The target was the dienelactone hydrolase domain-containing protein from Nitrincola.

Target sequence: MTKIITQTIDNLKFSHQYVHATNTKTPKTLLLYPTWAGITEFEQKTAHKMADLGWNVWIIDVFGQDTDLSDLDNRRRAMNKILSDYEQLQKRLRAFAKFALQQDENSGYASVMGYCLGGLCAIQSTLWVEEVIQGVSLHGLLNFPKPAISLQNKSLLILNGASDPMVSIDDIAHIRDYLNTMNIDWTFVDLGHAMHSFAIPDANSPERGVAYLLSADRKSWYYLVSFLNTQK

Starting nanobody, numbered sequentially along the chain: EVKLVESGGGLVQPGGSLRLSCAASGSISSFIETGWYRQTPGKQRDLVADINVLGVKFYGDSVKGRFTISRDNTKNTVYLQMNSLKPEDTAVYYCYGMGRDGLYYWGQGTQVTVSS

In silico complex, binder last:
């Protein structure tokens, strides 16, 4: 069902997965950013759901095809590598969006969405990539550097778990102040009782603050689809 | 920048006890989880114990019942009380913490040697 398409950036290879849009003659371009686990069945199922709604979906291999994500120590090292160098991350995010648009033969704009680490990537992509006009973050990390930038015609939806220990009250205040200063069209939804990974069905470690919550998953899906469909 | 510094390692006889400390330069309450890994030469790091922001404690199977983790947020310190020590507990013990920025912070390690 998904097709693997490789992109090279600075001599590193990235093996993205691609799903063609169905039920439309005018498909739109969507980049889907995974969790720190990389591209899994969860992202593939999500991509097919969005493809059924008229999106060409690019599931992004953020870490590169040669990055080993098979155990927790490797994932921690990969996380640190990405999140310790935001200039490199932003360079990759620009390259990913341009590549997806070129492959789709789309001279317009892209939308992005992402989960956990991918939520942070979706926010960064919306802020830093000129070709990205919409972003959706689901239980994303919100503690990142916030330098001033000038933005036009950007919109951002943040779907946050109110019980997510990865996001403090101070983090929420900080991101809201930042987005106001950036004059971005932002919407923040705080889903009561939802923890980190509330949208990921296999999440079941509530003692660690990580758990699926069906009501939050359904609400967040409704909100993200409605938000993304406002693009024209 | 948060730094983690371990102390309390050393040489101890089998059946003895040690208490490890890990001092944080910033607020330790800002970590999602903090705890201890250990590593013997030629082996992967093993989770020894951690304590999360919710106060829930986790232990590796080989140390459960013998080791106790605790956290003092006012002193910015995480403790590992190691009782009933065995030769197989010999390792370098590393303190770690996971921040809300998604980064993992590691201490330099402290040697624990249980002589048989």

All structures and outcomes were computed rather than measured, with each swap's effect inferred from the predicted interface.

## Variant 1: L103V

L103V shortened the binder's CDR3 Leu103, which lay against Asn80 and Leu83 on a target helix. Versus the starting design, the variant was predicted to be a far weaker binder. It yielded no reliable pose, so its contacts were unknown. Valine, shorter and branched next to the backbone, may have failed to reach the helix.

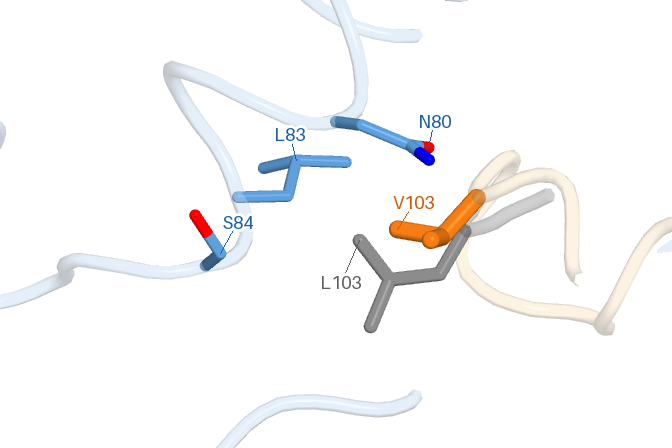
L103V overlaid on the earlier pose near target Asn80, Leu83 and Ser84, with the old side chain gray, the new one orange and target residues blue. The close-ups each come from a single predicted structure, whose polar contacts are dashed; the discussion ignores those that don't recur across predictions.

## Variant 2: Y104R

Y104R replaced Tyr104 in CDR3, which contacted the target's Trp36 and Arg76 and hydrogen-bonded through its backbone to Asn80. The swap made for a much worse binder in the prediction. The complex could not be modelled with confidence. Losing the aromatic ring and placing a positive charge beside Arg76 were both plausible causes.

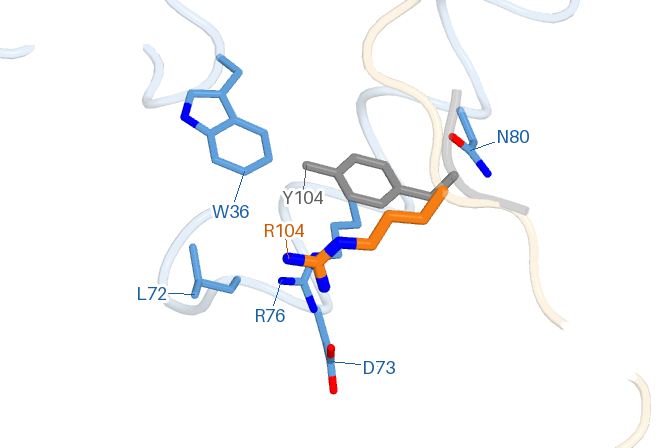
Y104R overlaid on the earlier pose near target Trp36, Arg76 and Asn80.

## Variant 3: R100G

R100G removed the side chain of CDR3 Arg100, which hydrogen-bonded to the backbone of target Pro165 and rested on Met166 and Ser168. The computed interaction became far weaker, and no dependable pose emerged. Glycine probably gave up an anchor on this target loop and may also have loosened CDR3.

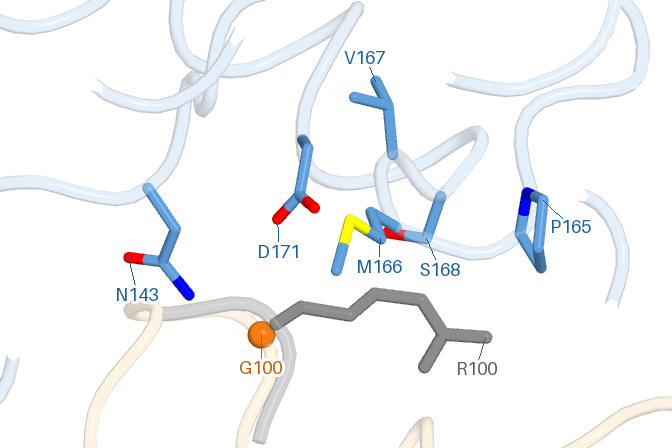
R100G with target Pro165, Met166, Val167 and Ser168.

## Variant 4: F58T

F58T put a small polar residue in place of CDR2 Phe58, which lay across the target's Glu207 and Arg208. Predicted binding roughly paralleled that of the working design, still the starting sequence. Thr58 formed a hydrogen bond to Arg208, which may have offset the lost ring packing. Phe58 was retained.

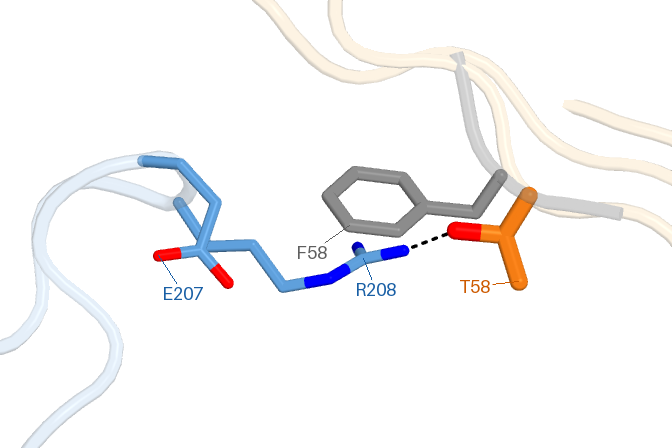
F58T with target Glu207 and Arg208.

## Variant 5: D101G

D101G stripped the side chain from CDR3 Asp101, which sat against target Asn143. The model indicated a regression from the working design, and the swap was dropped. Gly101 only grazed the target's Leu83, Leu141 and Asn143. The binder's Arg100 also lost its packing on Met166, and its Arg45 came near the like-charged target Arg77. Aspartate therefore seemed to help position the binder beyond its own contact.

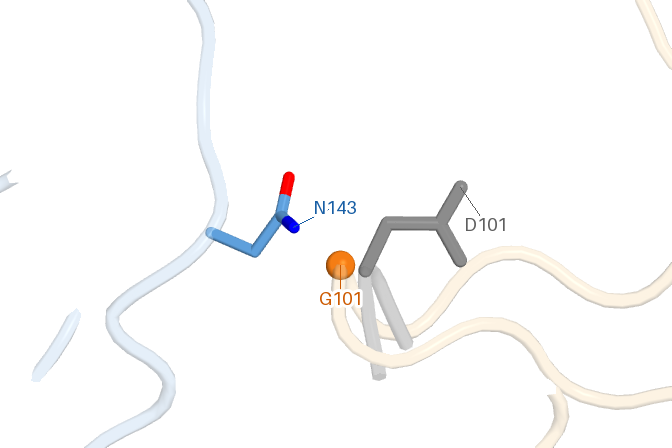
D101G with target Asn143.

## Variant 6: L103T

L103T placed a small polar side chain where the binder's Leu103 met target Asn80 and Leu83. Predicted affinity was sharply reduced, and the binder could not be placed reliably. Threonine shares valine's short, branched shape, so the two results suggested that reach or shape mattered here, whatever the polarity.

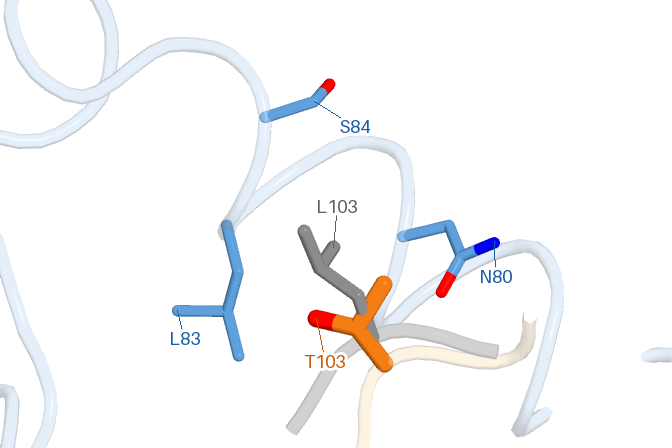
L103T overlaid on the earlier pose near target Asn80, Leu83 and Ser84.

## Variant 7: D101L

D101L exchanged the binder's Asp101, next to target Asn143, for a hydrophobic residue of similar shape. Versus the working design, this was expected to be a far weaker binder. No trustworthy pose was available to explain why. Since glycine had also cost ground, the position appeared to favor aspartate's polarity or charge over simple bulk.

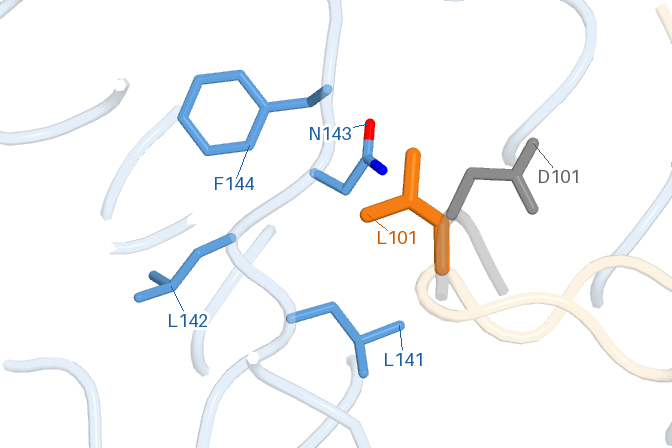
D101L overlaid on the earlier pose near target Leu141, Leu142, Asn143 and Phe144.

## Variant 8: I32V

I32V trimmed one carbon from CDR1 Ile32, which contacted target Met166. The swap made for a better predicted binder and entered the working design. Val32 kept Met166 and added Pro165. The smaller hydrophobic side chain may have let CDR1 settle more closely against these two nonpolar residues.

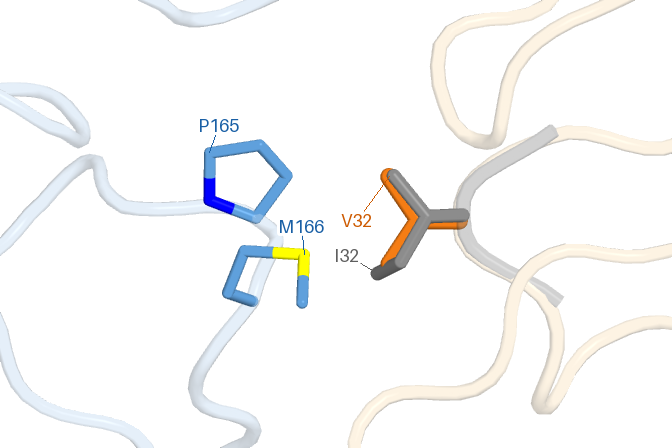
I32V with target Pro165 and Met166.

## Variant 9: G102M

G102M added a long side chain at CDR3 Gly102, which made only glancing contact with the target's Met79, Asn80, Leu83 and Leu141. Relative to the I32V working design, the modelled interaction was far weaker, with no credible pose. Although the mostly hydrophobic surroundings might have suited methionine, there was probably too little room, or the loop needed a backbone conformation favored by glycine.

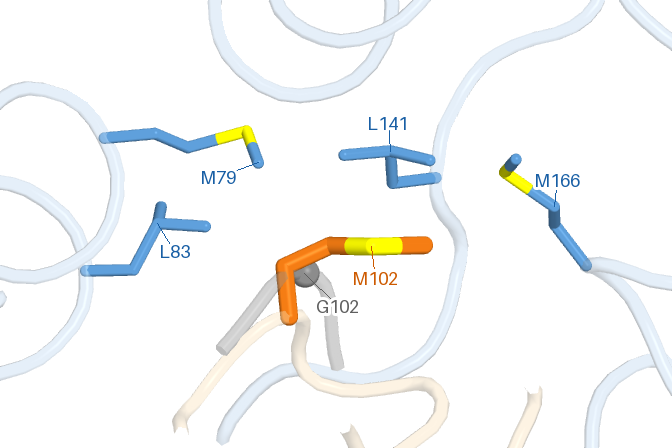
G102M with target Met79, Leu83, Leu141 and Met166.

## Variant 10: D101G

D101G again removed the binder side chain touching target Asn143, this time with Val32 present. Predicted binding underperformed the working design, so Asp101 stayed. Gly101 once more just brushed Leu83, Leu141 and Asn143 of the target, and binder Arg45 approached target Arg77.

The binder gained packing from Val56 to Glu207 and from Trp106 to Arg76. However, its Tyr37 lost a hydrogen bond to Arg76, Phe58 left Glu207, and Arg100 left Val167. These scattered changes supported the inference that Asp101 helped seat the whole binder.

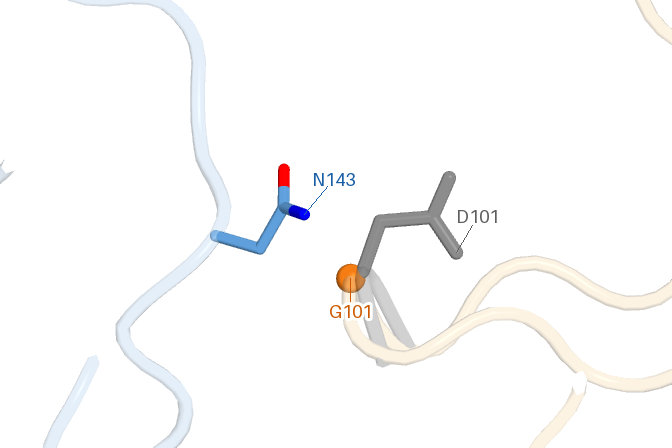
D101G with target Asn143.

## Variant 11: M98I

M98I altered CDR3 Met98, which in the working design only lightly touched target Met166. The prediction showed a large regression, and the binding pose was uncertain. So slight a contact did not explain the loss. Branched isoleucine may have disturbed the shape of CDR3 in a way that flexible methionine did not.

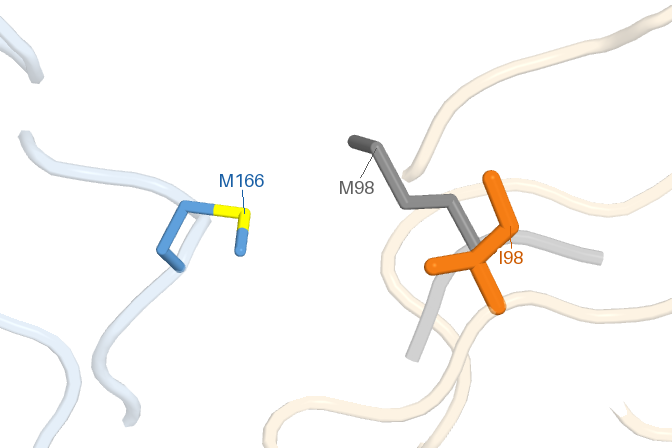
M98I with target Met166.

## Variant 12: Y104F

Y104F removed the hydroxyl from the binder's Tyr104, whose contacts were packing with target Trp36 and Arg76 and a backbone hydrogen bond to Asn80. Predicted affinity improved, and the swap joined I32V in the working design. Phe104 preserved all three contacts and also reached Met79. Taken with Y104R, this suggested a site suited to an uncharged aromatic ring, with the less polar ring fitting better beside methionine.

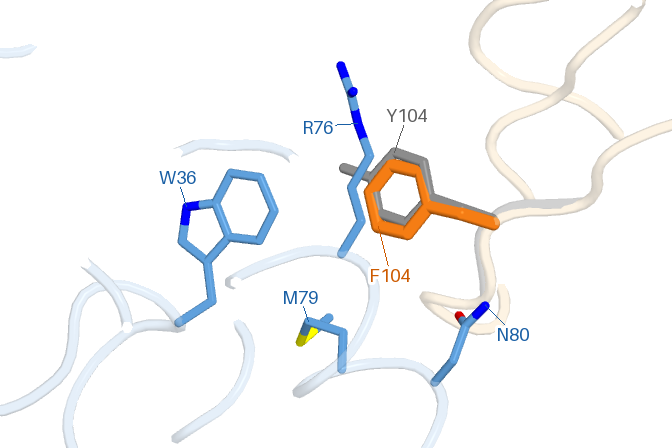
Y104F with target Trp36, Arg76, Met79 and Asn80.

## Variant 13: V56N

V56N introduced an amide at CDR2 Val56, which scarcely reached target Glu207. Versus the working design, the variant was predicted to be the stronger binder, and it was carried forward. Asn56 hydrogen-bonded to the backbone of Glu207, as the binder's Asn52 already did. Turning a marginal nonpolar contact into a second polar link probably accounted for the gain.

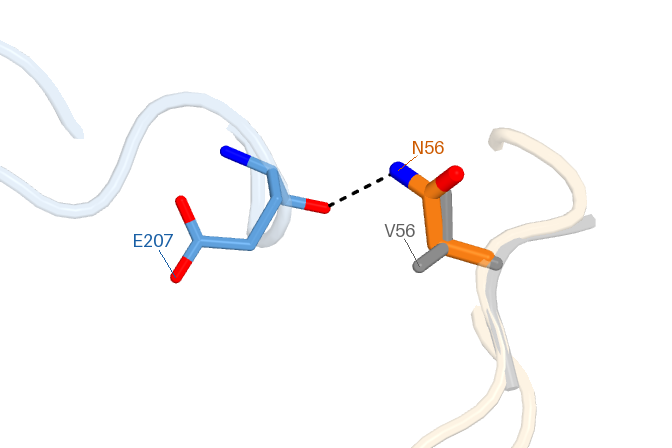
V56N with target Glu207.

## Variant 14: L103F

L103F enlarged the binder's Leu103, which still lay on target Asn80 and Leu83. Predicted binding was essentially unchanged, and leucine was kept. Phe103 held on to Asn80 but traded Leu83 for Ser84. Unlike valine and threonine, both tolerated residues extend well out from the backbone without branching at the first side-chain carbon, which may be what this helix contact required.

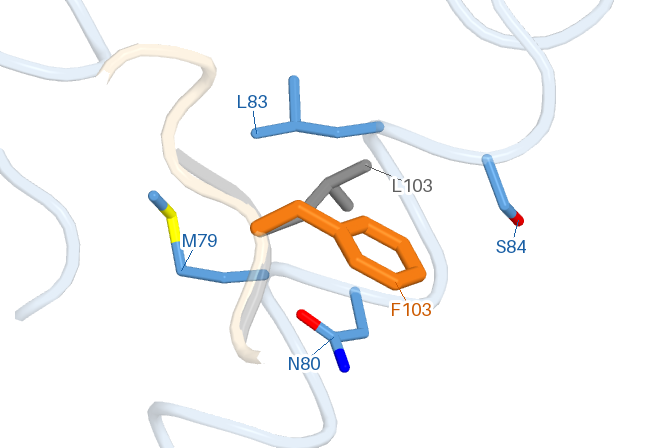
L103F with target Met79, Asn80, Leu83 and Ser84.

## Final design and target preferences

The best design overall was I32V+V56N+Y104F. It was predicted to bind far better than the starting nanobody, with a confidently modelled interface.

Final sequence: EVKLVESGGGLVQPGGSLRLSCAASGSISSFVETGWYRQTPGKQRDLVADINVLGNKFYGDSVKGRFTISRDNTKNTVYLQMNSLKPEDTAVYYCYGMGRDGLFYWGQGTQVTVSS

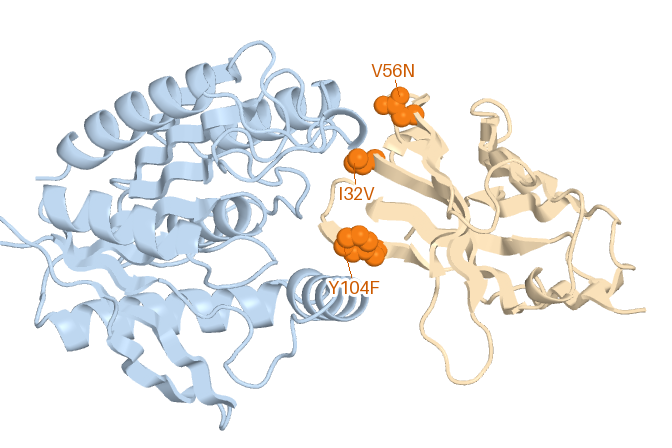
The final complex, with the target pale blue, the binder pale orange and side chains that differ from the start as orange spheres.

Much of the modelled interface rested on CDR3. The predictions favored Phe104 against the target's Trp36, Arg76 and Met79, and leucine or phenylalanine at binder position 103 against the Asn80 helix. They also favored keeping Arg100 on the target's Pro165–Ser168 loop and Asp101 beside Asn143, along with Gly102 and Met98 despite their sparse contacts.

Outside CDR3, the predictions favored a compact hydrophobic Val32 on target Pro165 and Met166, and a hydrogen-bonding Asn56 at the backbone of Glu207. Binder position 58 accepted either phenylalanine or threonine. Salt bridges from Glu33 and Asp50 to target Arg208, and hydrogen bonds from Asn52 to Glu207 and framework Tyr37 to Arg76, were present in both the starting and final designs, but those residues were never varied.

The predictions argued against short, branched residues at binder position 103, a positive charge at 104, methionine's bulk at 102, isoleucine at 98, glycine at 100, and glycine or leucine at 101.